The target is a DUF2188 domain-containing protein from Kaistia. The site addressed here comprises one face of a helix, the neighbouring strands and the loops around them, and the binder is a helical minibinder of 94 residues.

Target sequence: MFDSAVYYVQPNEDRGYAIVSQSGSQIGAFTSHDVAVSMAKHLGHSAAELGMAARVFERSAENEETLVYERWPIRVADLPWDAVTD

Starting binder sequence: SIEKKHILAGLELAAIMDFKDIRASLSKKSLKKLMRLSRRIRRQVKKLMKGYSKKKLKDLKKTMRKFIAEMAKQKGDFDFGFNKKNAFMKFLAQ

Modelled complex:
């Protein structure tokens, strides 16, 4: 079982977009949506390199969550899959 | 566990410097300092992954505070809001 790292990109109170950790604590806020999403994806990628299961969601004003990035530390493509299924 | 949260917090802070838009917004002097601190944080995280100790955690937190102090001087299209509600500040207060 992999430890998980989950990040949310959501509208900020004033303006722009905040990146929020799984605990609800704010990591940072950005004026550009594209910058906020790219930063959150990079955080997830970095966590996956350390062996964590990473997911990044966008959260709408209506609390609709959309998965925009997922990376597993051990991917099916990295397994000797053809040796198992054969 | 508490060790995994320490590792994640350090990694998240260091990873800020991997993003091109953040680097482009920094002065040459601040960029050099923050890149050096980022590399040190990553090394300290790796040391914690090999085995926890209070000294290793204290060293990591010290480097993170230096990073935050330098980053807090910056102005741009981002705001990390290093106040008591910020994720890194909550971690450092523990």
């Amino acid at each position: 079982m992999f430890d998980s790292a989950v990040y949310y990109v959501q509208p900020n109170e004033d303006r722009g977009y905040a990146i929020v950790s799984q605990s609800g604590s704010q990591i940072g806020a950005f004026t550009s949506h594209d910058v906020a999403v790219s930063m959150a994806k990079h955080l997830g990628h970095s966590a996956a390199e350390l062996g964590m299961a990473a997911r990044v969601f966008e959260r709408s004003a209506e609390n609709e969550e959309t998965l925009v990035y997922e990376r597993w530390p051990i991917r099916v493509a990295d397994l000797p899959w053809d040796a198992v299924t054969d | 566990s508490i060790e995994k949260k320490h590792i994640l917090a350090g990694l998240e802070l260091a990873a800020i410097m991997d993003f091109k838009d953040i680097r482009a917004s920094l002065s040459k002097k601040s960029l050099k300092k923050l890149m050096r601190l980022s590399r040190r944080i990553r090394r300290q995280v790796k040391k914690l992954m090999k085995g926890y100790s209070k000294k290793k955690l204290k060293d990591l937190k010290k480097t993170m505070r230096k990073f935050i102090a330098e980053m807090a001087k910056q102005k741009g299209d981002f705001d990390f809001g290093f106040n008591k509600k910020n994720a890194f500040m909550k971690f450092l207060a523990q």

Every structure described here is a computed model, and every gain, loss or absence of change in binding is a prediction rather than a measurement. In the starting design, binder helix 1 and the residues just after it lie along the target helix from V35 to L50. A long binder loop and helix 5 follow the target segment from S25 to T31, making hydrogen bonds with its backbone. Each variant is made from the running best, initially the starting design, and is compared with it. Substitutions always refer to the binder.

E12S shortens a helix 1 glutamate that hydrogen-bonds to target Y7 and rests against both that ring and target L43. Predicted affinity falls, and the starting design is kept. The variant cannot be placed reliably on the target, so its contacts are unknown, but serine is probably too short to reach Y7.

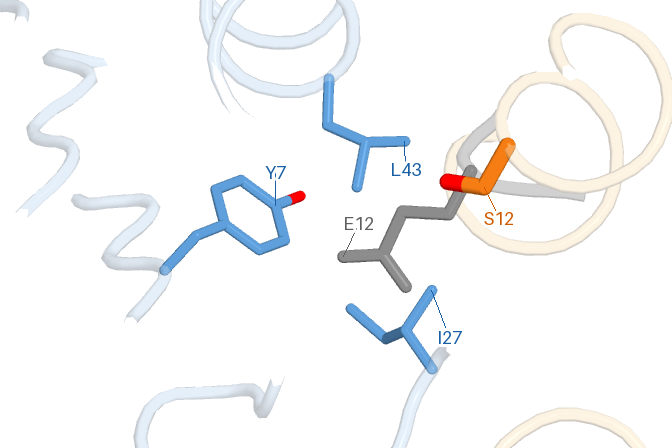
E12S beside target Y7, I27 and L43, with the old side chain in gray, the new one in orange and target residues in blue. Here and below, any dashes link polar atoms that lie close in one sampled model; the text goes by what most predictions agree on, which may be fewer bonds.

I22S replaces a helix 2 isoleucine that lies against target M39. This variant is predicted to bind worse and is set aside. Its position on the target is uncertain. A small polar side chain presumably cannot provide the nonpolar cover that isoleucine gives the methionine.

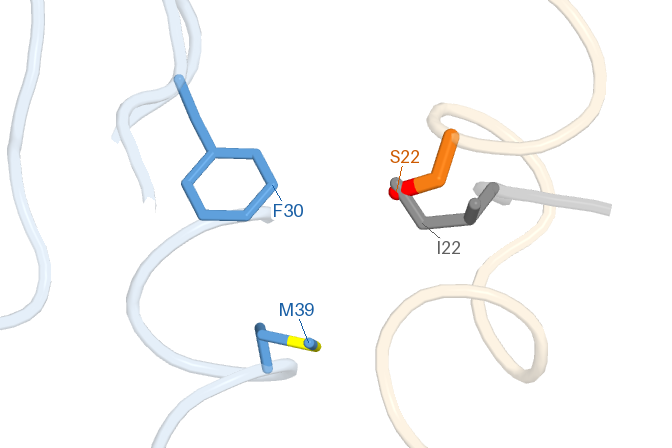
I22S with target F30 and M39.

L11A trims a helix 1 leucine in contact with target S46 and L50. Computed binding goes up, and L11A enters the running best. The alanine only grazes L50, so the gain does not come from added contact at this position. One possibility is that leucine is too bulky where the two helices meet, and that a methyl group lets them fit together more easily.

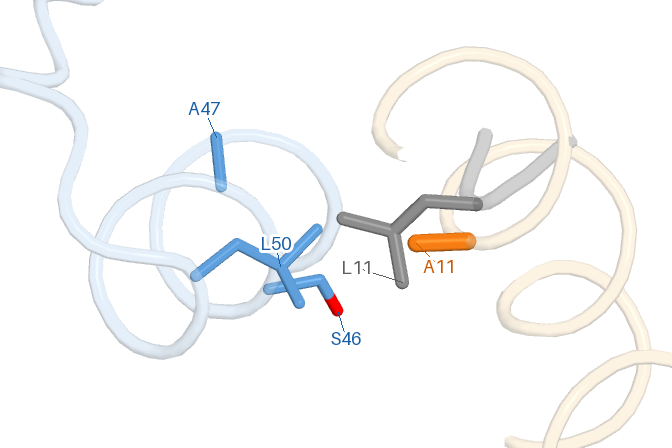
L11A with target S46, A47 and L50.

F19S, in the loop after helix 1, removes an aromatic ring that lies across target V35, S38 and M39. Predicted affinity rises sharply, and the running best now carries L11A+F19S. The serine makes only glancing contact with target M39 and H42, but the interface around it changes. Binder I16 and I22 gain contact with M39, and the backbone of binder A11 forms a hydrogen bond to target S46. The hydrogen bond from binder D18 to H42 is lost, as is the packing of binder A87 against target S25. The ring may have kept its aliphatic neighbours from settling around M39, in which case its own contacts came at a net cost.

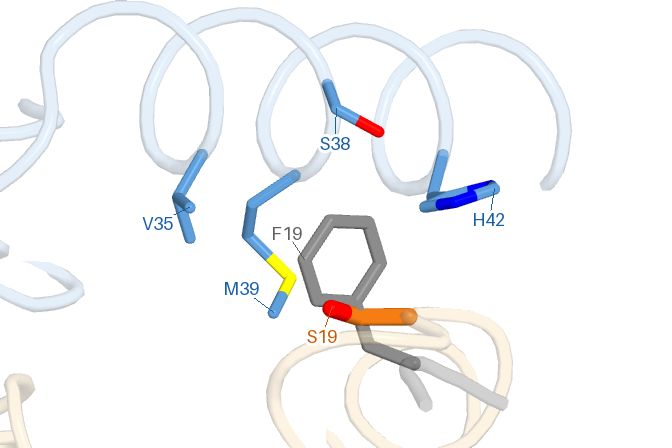
F19S with target V35, S38, M39 and H42.

K46R exchanges one basic residue for another in helix 3, where the lysine has no persistent contact with the target. Predicted affinity is essentially unchanged, and the substitution is not retained. Arginine also stays clear of the target, consistent with a charge-preserving change outside the interface.

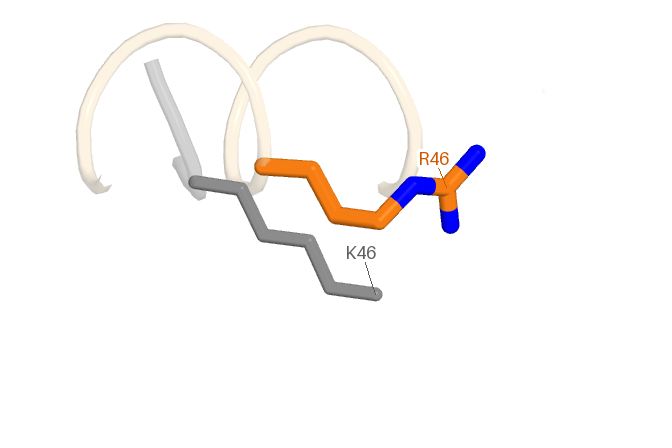
K46R, with no target residue near enough to be shown.

K85N alters a lysine in the long loop that does not itself engage the target, although its neighbour N86 does. Computed binding stays about level, so the running best keeps K85. Asparagine finds no lasting partner either, which suggests that the length and charge of the lysine matter little here.

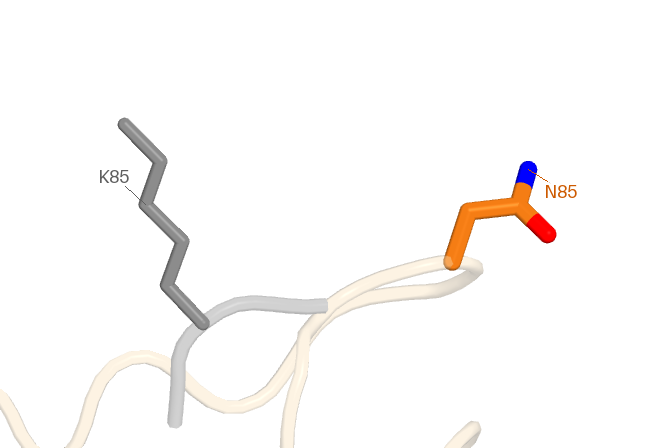
K85N, with the earlier binder superimposed on the new pose and no target residue within range.

F78L puts an aliphatic side chain in place of a loop phenylalanine that leans on target F30. Predicted affinity decreases, and F78 stays. Leucine makes no stable contact with the target, and the flanking main-chain hydrogen bonds, from binder D77 to target T31 and from binder D79 to target A29, disappear. New contacts of binder F80 with target G28 and binder A87 with target S25 evidently do not compensate. The pairing of aromatic rings may hold this stretch of loop in register with the target strand.

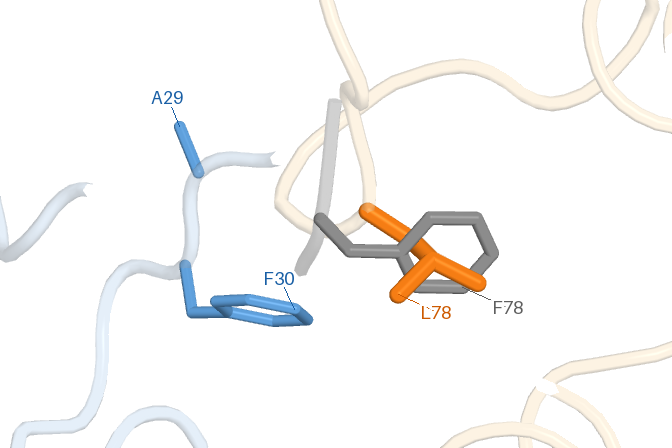
F78L with target A29 and F30.

K90L changes a helix 5 lysine that, in the running best, only brushes target S25. The variant is predicted to bind much worse and is dropped. Leucine has no lasting contact with the target, but the loss of so light a touch does not explain so large an effect. A hydrophobic side chain may be poorly suited to these polar surroundings.

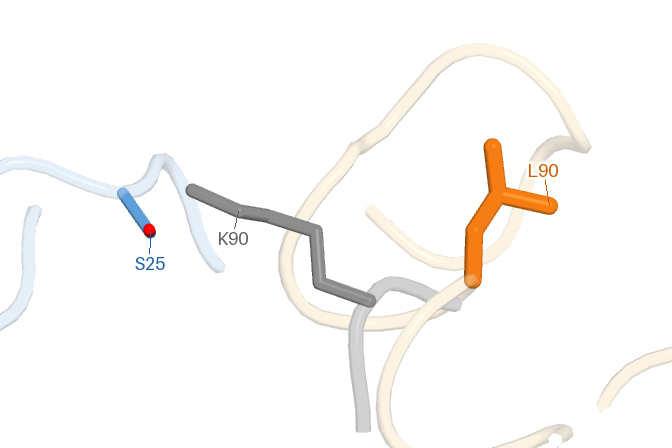
K90L with target S25.

E12M replaces the glutamate that hydrogen-bonds to target Y7 and contacts target L43 with an uncharged side chain of similar reach. Computed binding goes down steeply, leaving the running best as it is. The model gives no dependable arrangement for this complex. Together with E12S, the result suggests that length alone is insufficient and that the carboxylate is needed as a partner for the tyrosine hydroxyl.

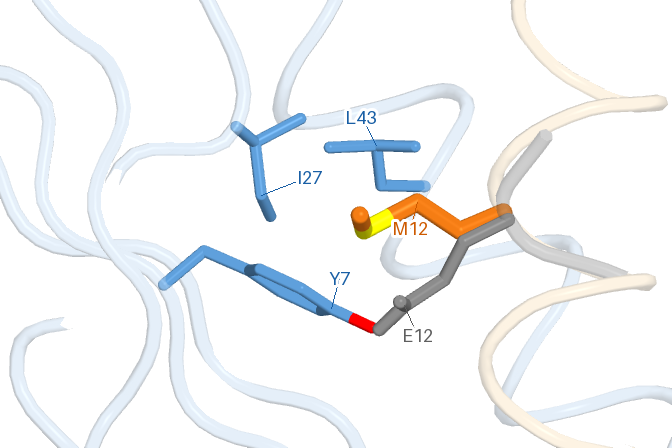
E12M with target Y7, I27 and L43.

F80P introduces proline at a loop position whose phenylalanine sits against target F30 and M39. A large fall in predicted affinity follows, and the substitution is rejected. No well-defined binding mode remains. Proline removes a ring that bridges the target's strand and helix, and it also restricts the backbone beside the strand-pairing binder residue D79. Either effect could be responsible.

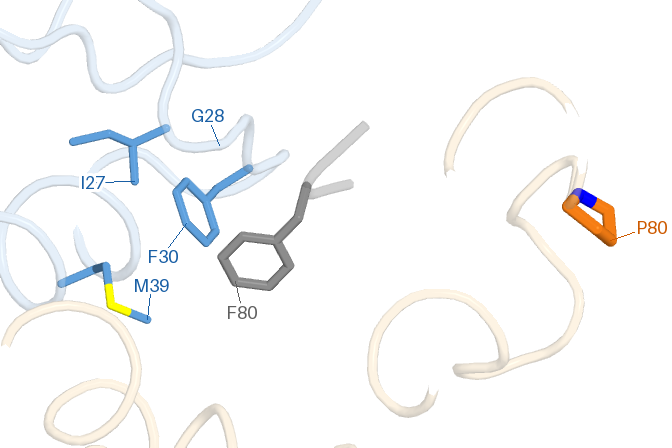
F80P with target I27, G28, F30 and M39.

K90S places a small polar residue at the helix 5 position where lysine lightly touches target S25. The variant is predicted to bind about as well as the running best and is not carried forward. Serine makes no persistent target contact, so the lysine's charge and its touch on S25 both appear dispensable. The penalty for K90L therefore more likely reflects the introduction of leucine than the removal of lysine.

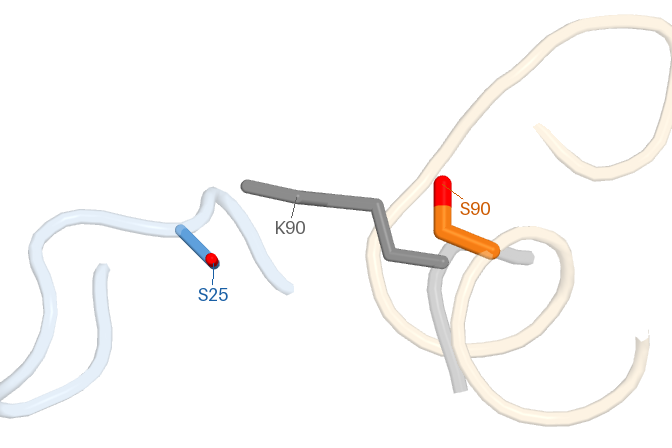
K90S with target S25.

F78K swaps the loop ring that rests on target F30 for a flexible, positively charged side chain. Predicted affinity decreases greatly, and the phenylalanine is retained. The binder can no longer be positioned with confidence. As with leucine, the aromatic pairing is unavailable, and placing a charge beside the nonpolar face of F30 probably adds a further cost.

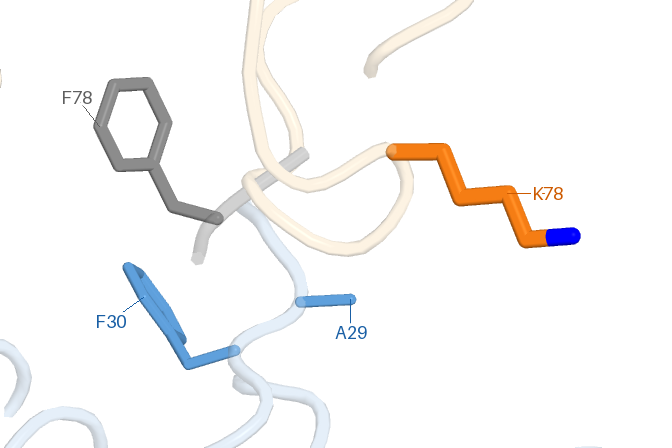
F78K with target A29 and F30.

E12L sets a branched hydrophobic residue where glutamate contacts target Y7 and L43 and hydrogen-bonds to the tyrosine. This variant is predicted to bind far worse and is discarded. Its contacts cannot be assigned because the modelled complex is unreliable. Leucine might in principle suit L43, but its side chain cannot accept a hydrogen bond, which again points to the polar interaction with Y7.

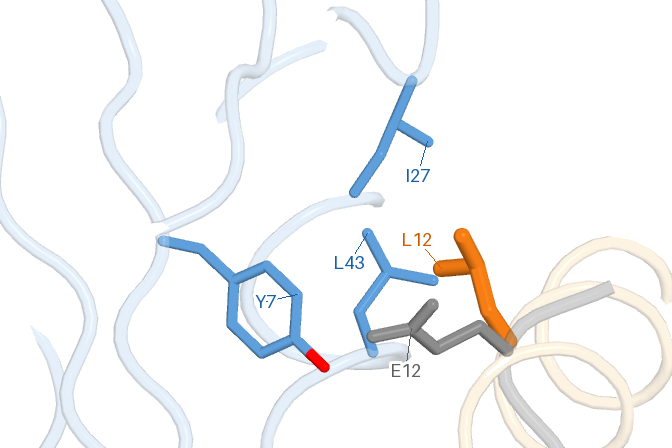
E12L with target Y7, I27 and L43.

N86M replaces the loop asparagine just before helix 5, which hydrogen-bonds to the backbone of target Q26. Computed binding goes down markedly, so N86 remains. The variant has no trustworthy placement on the target. An amide side chain can satisfy exposed main-chain groups in a way that methionine cannot, and losing this link probably loosens the adjoining part of the binder.

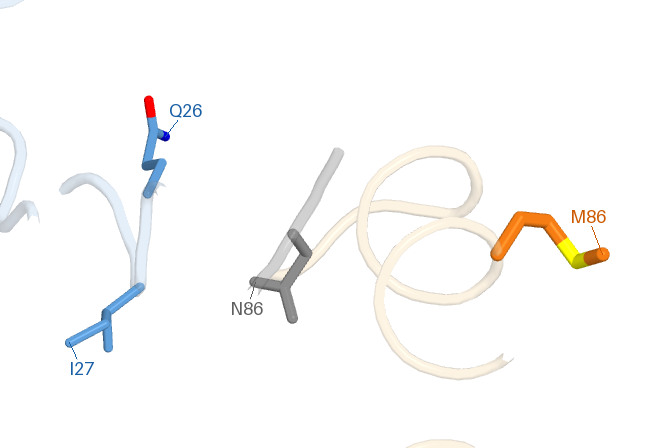
N86M with target Q26 and I27.

E12Y brings a phenol ring to the helix 1 position where glutamate bonds to target Y7 and lies against target L43. Predicted affinity falls by a wide margin, and the running best is unchanged. No reliable bound structure emerges. Tyrosine can form hydrogen bonds, but its bulky, rigid ring probably puts the hydroxyl in the wrong place. The serine, methionine, leucine and tyrosine variants together suggest that this position depends on both the size and the carboxylate of glutamate.

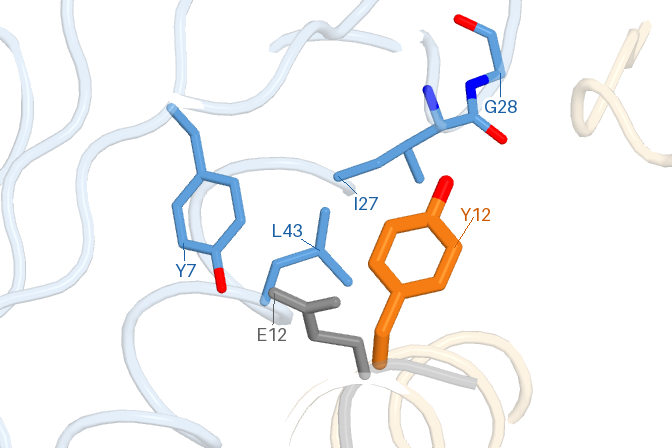
E12Y with target Y7, I27, G28 and L43.

F78Y adds a hydroxyl to the loop phenylalanine that contacts target F30. There is no appreciable change in computed binding, and the running best keeps F78. Tyrosine rests against F30 as phenylalanine does. Set beside F78L and F78K, this supports the inference that an aromatic ring is the important feature and that there is room for a hydroxyl at its tip.

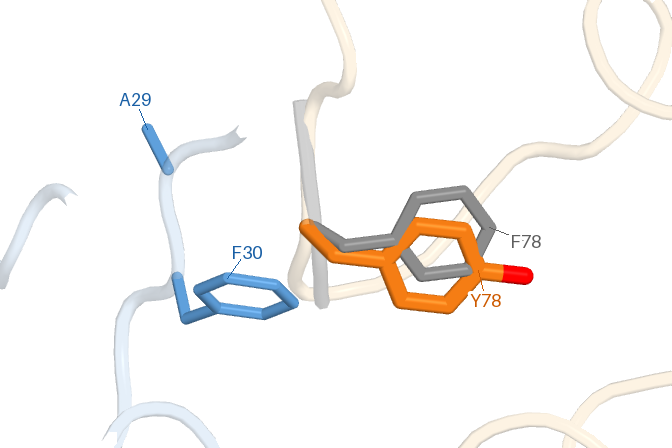
F78Y with target A29 and F30.

F91V reduces the size of a helix 5 residue that has no sustained contact with the target. Predicted affinity increases, and F91V joins L11A+F19S in the running best. Valine does not engage the target either. However, binder A87, one helical turn away, now packs against target S25 and I27, while the hydrogen bond from the binder A11 backbone to target S46 is lost. The benefit is probably indirect, with the smaller side chain allowing helix 5 to sit more closely against the target strand.

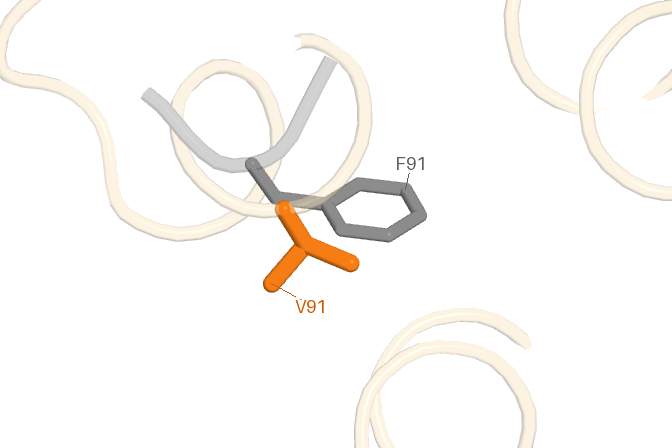
F91V, with no target residue near enough to be shown.

A87L enlarges the helix 5 alanine that contacts target S25 and I27 and shares a main-chain hydrogen bond with target Q26. Predicted affinity holds roughly steady, and the substitution is not adopted. Leucine preserves all of these interactions, and elsewhere binder L8 gains contact with target L50. The position seems to accommodate extra bulk without profiting from it, perhaps because alanine already supplies the useful packing and the hydrogen bond uses only the backbone.

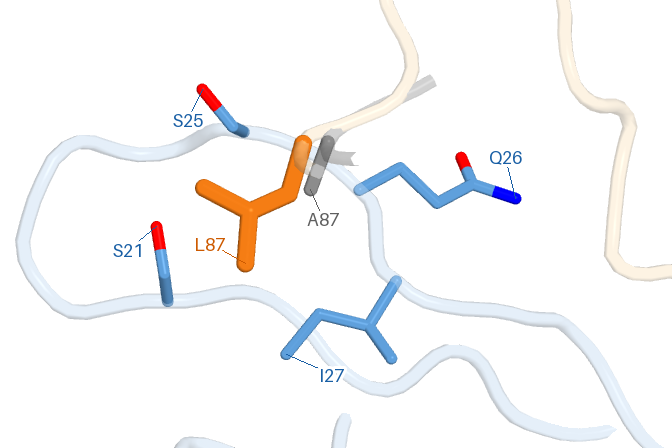
A87L with target S21, S25, Q26 and I27.

The best design overall is L11A+F19S+F91V. It is predicted to bind far better than the starting design, and its interface is modelled with confidence.

Final binder sequence: SIEKKHILAGAELAAIMDSKDIRASLSKKSLKKLMRLSRRIRRQVKKLMKGYSKKKLKDLKKTMRKFIAEMAKQKGDFDFGFNKKNAFMKVLAQ

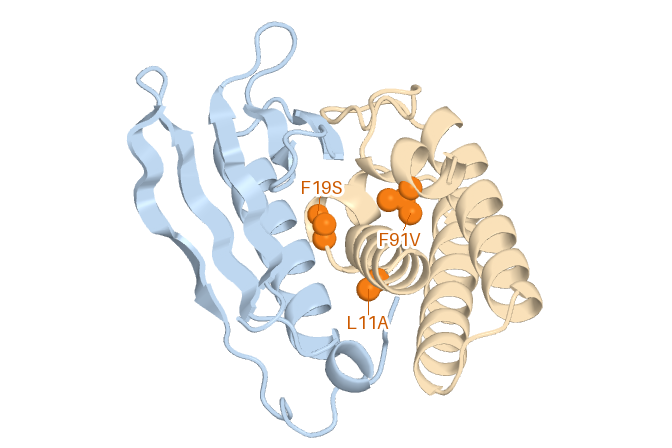
The whole final complex, with the target in pale blue, the binder in pale orange and the side chains of L11A+F19S+F91V as orange spheres.

The predictions favor a binder that covers the target helix with moderately sized nonpolar side chains while keeping a specific polar link to target Y7. That link comes from binder E12, for which no tested replacement is tolerated. Binder I7, A11 and M49 gather around target L50, binder L8 meets target A47 and M52, and binder I16 and I22 cover target M39. Of these, position 22 fares better as isoleucine than as serine. Small residues are preferred at binder positions 11 and 19, where alanine and serine outperform leucine and phenylalanine. At the start of helix 1, binder K4 forms a salt bridge with target D3 and contacts target W81 and V84, although no variant tests these interactions.

Along the target strand, the predictions favor backbone hydrogen bonding supported by aromatic packing. Binder D77, D79 and A87 pair with the main chain of target T31, A29 and Q26, respectively, and the amide of binder N86 reaches the backbone of target Q26 and I27. Target F30 is best served by phenylalanine or tyrosine at binder position 78 together with phenylalanine at 80, while binder F88 covers target I27. In helix 5, position 87 accepts alanine or leucine, position 90 accepts lysine or serine, and valine is preferred to phenylalanine at 91. The changes to avoid, because they lower predicted affinity, are replacing E12, putting serine at 22, removing the ring at 78, and introducing proline at 80, methionine at 86 or leucine at 90.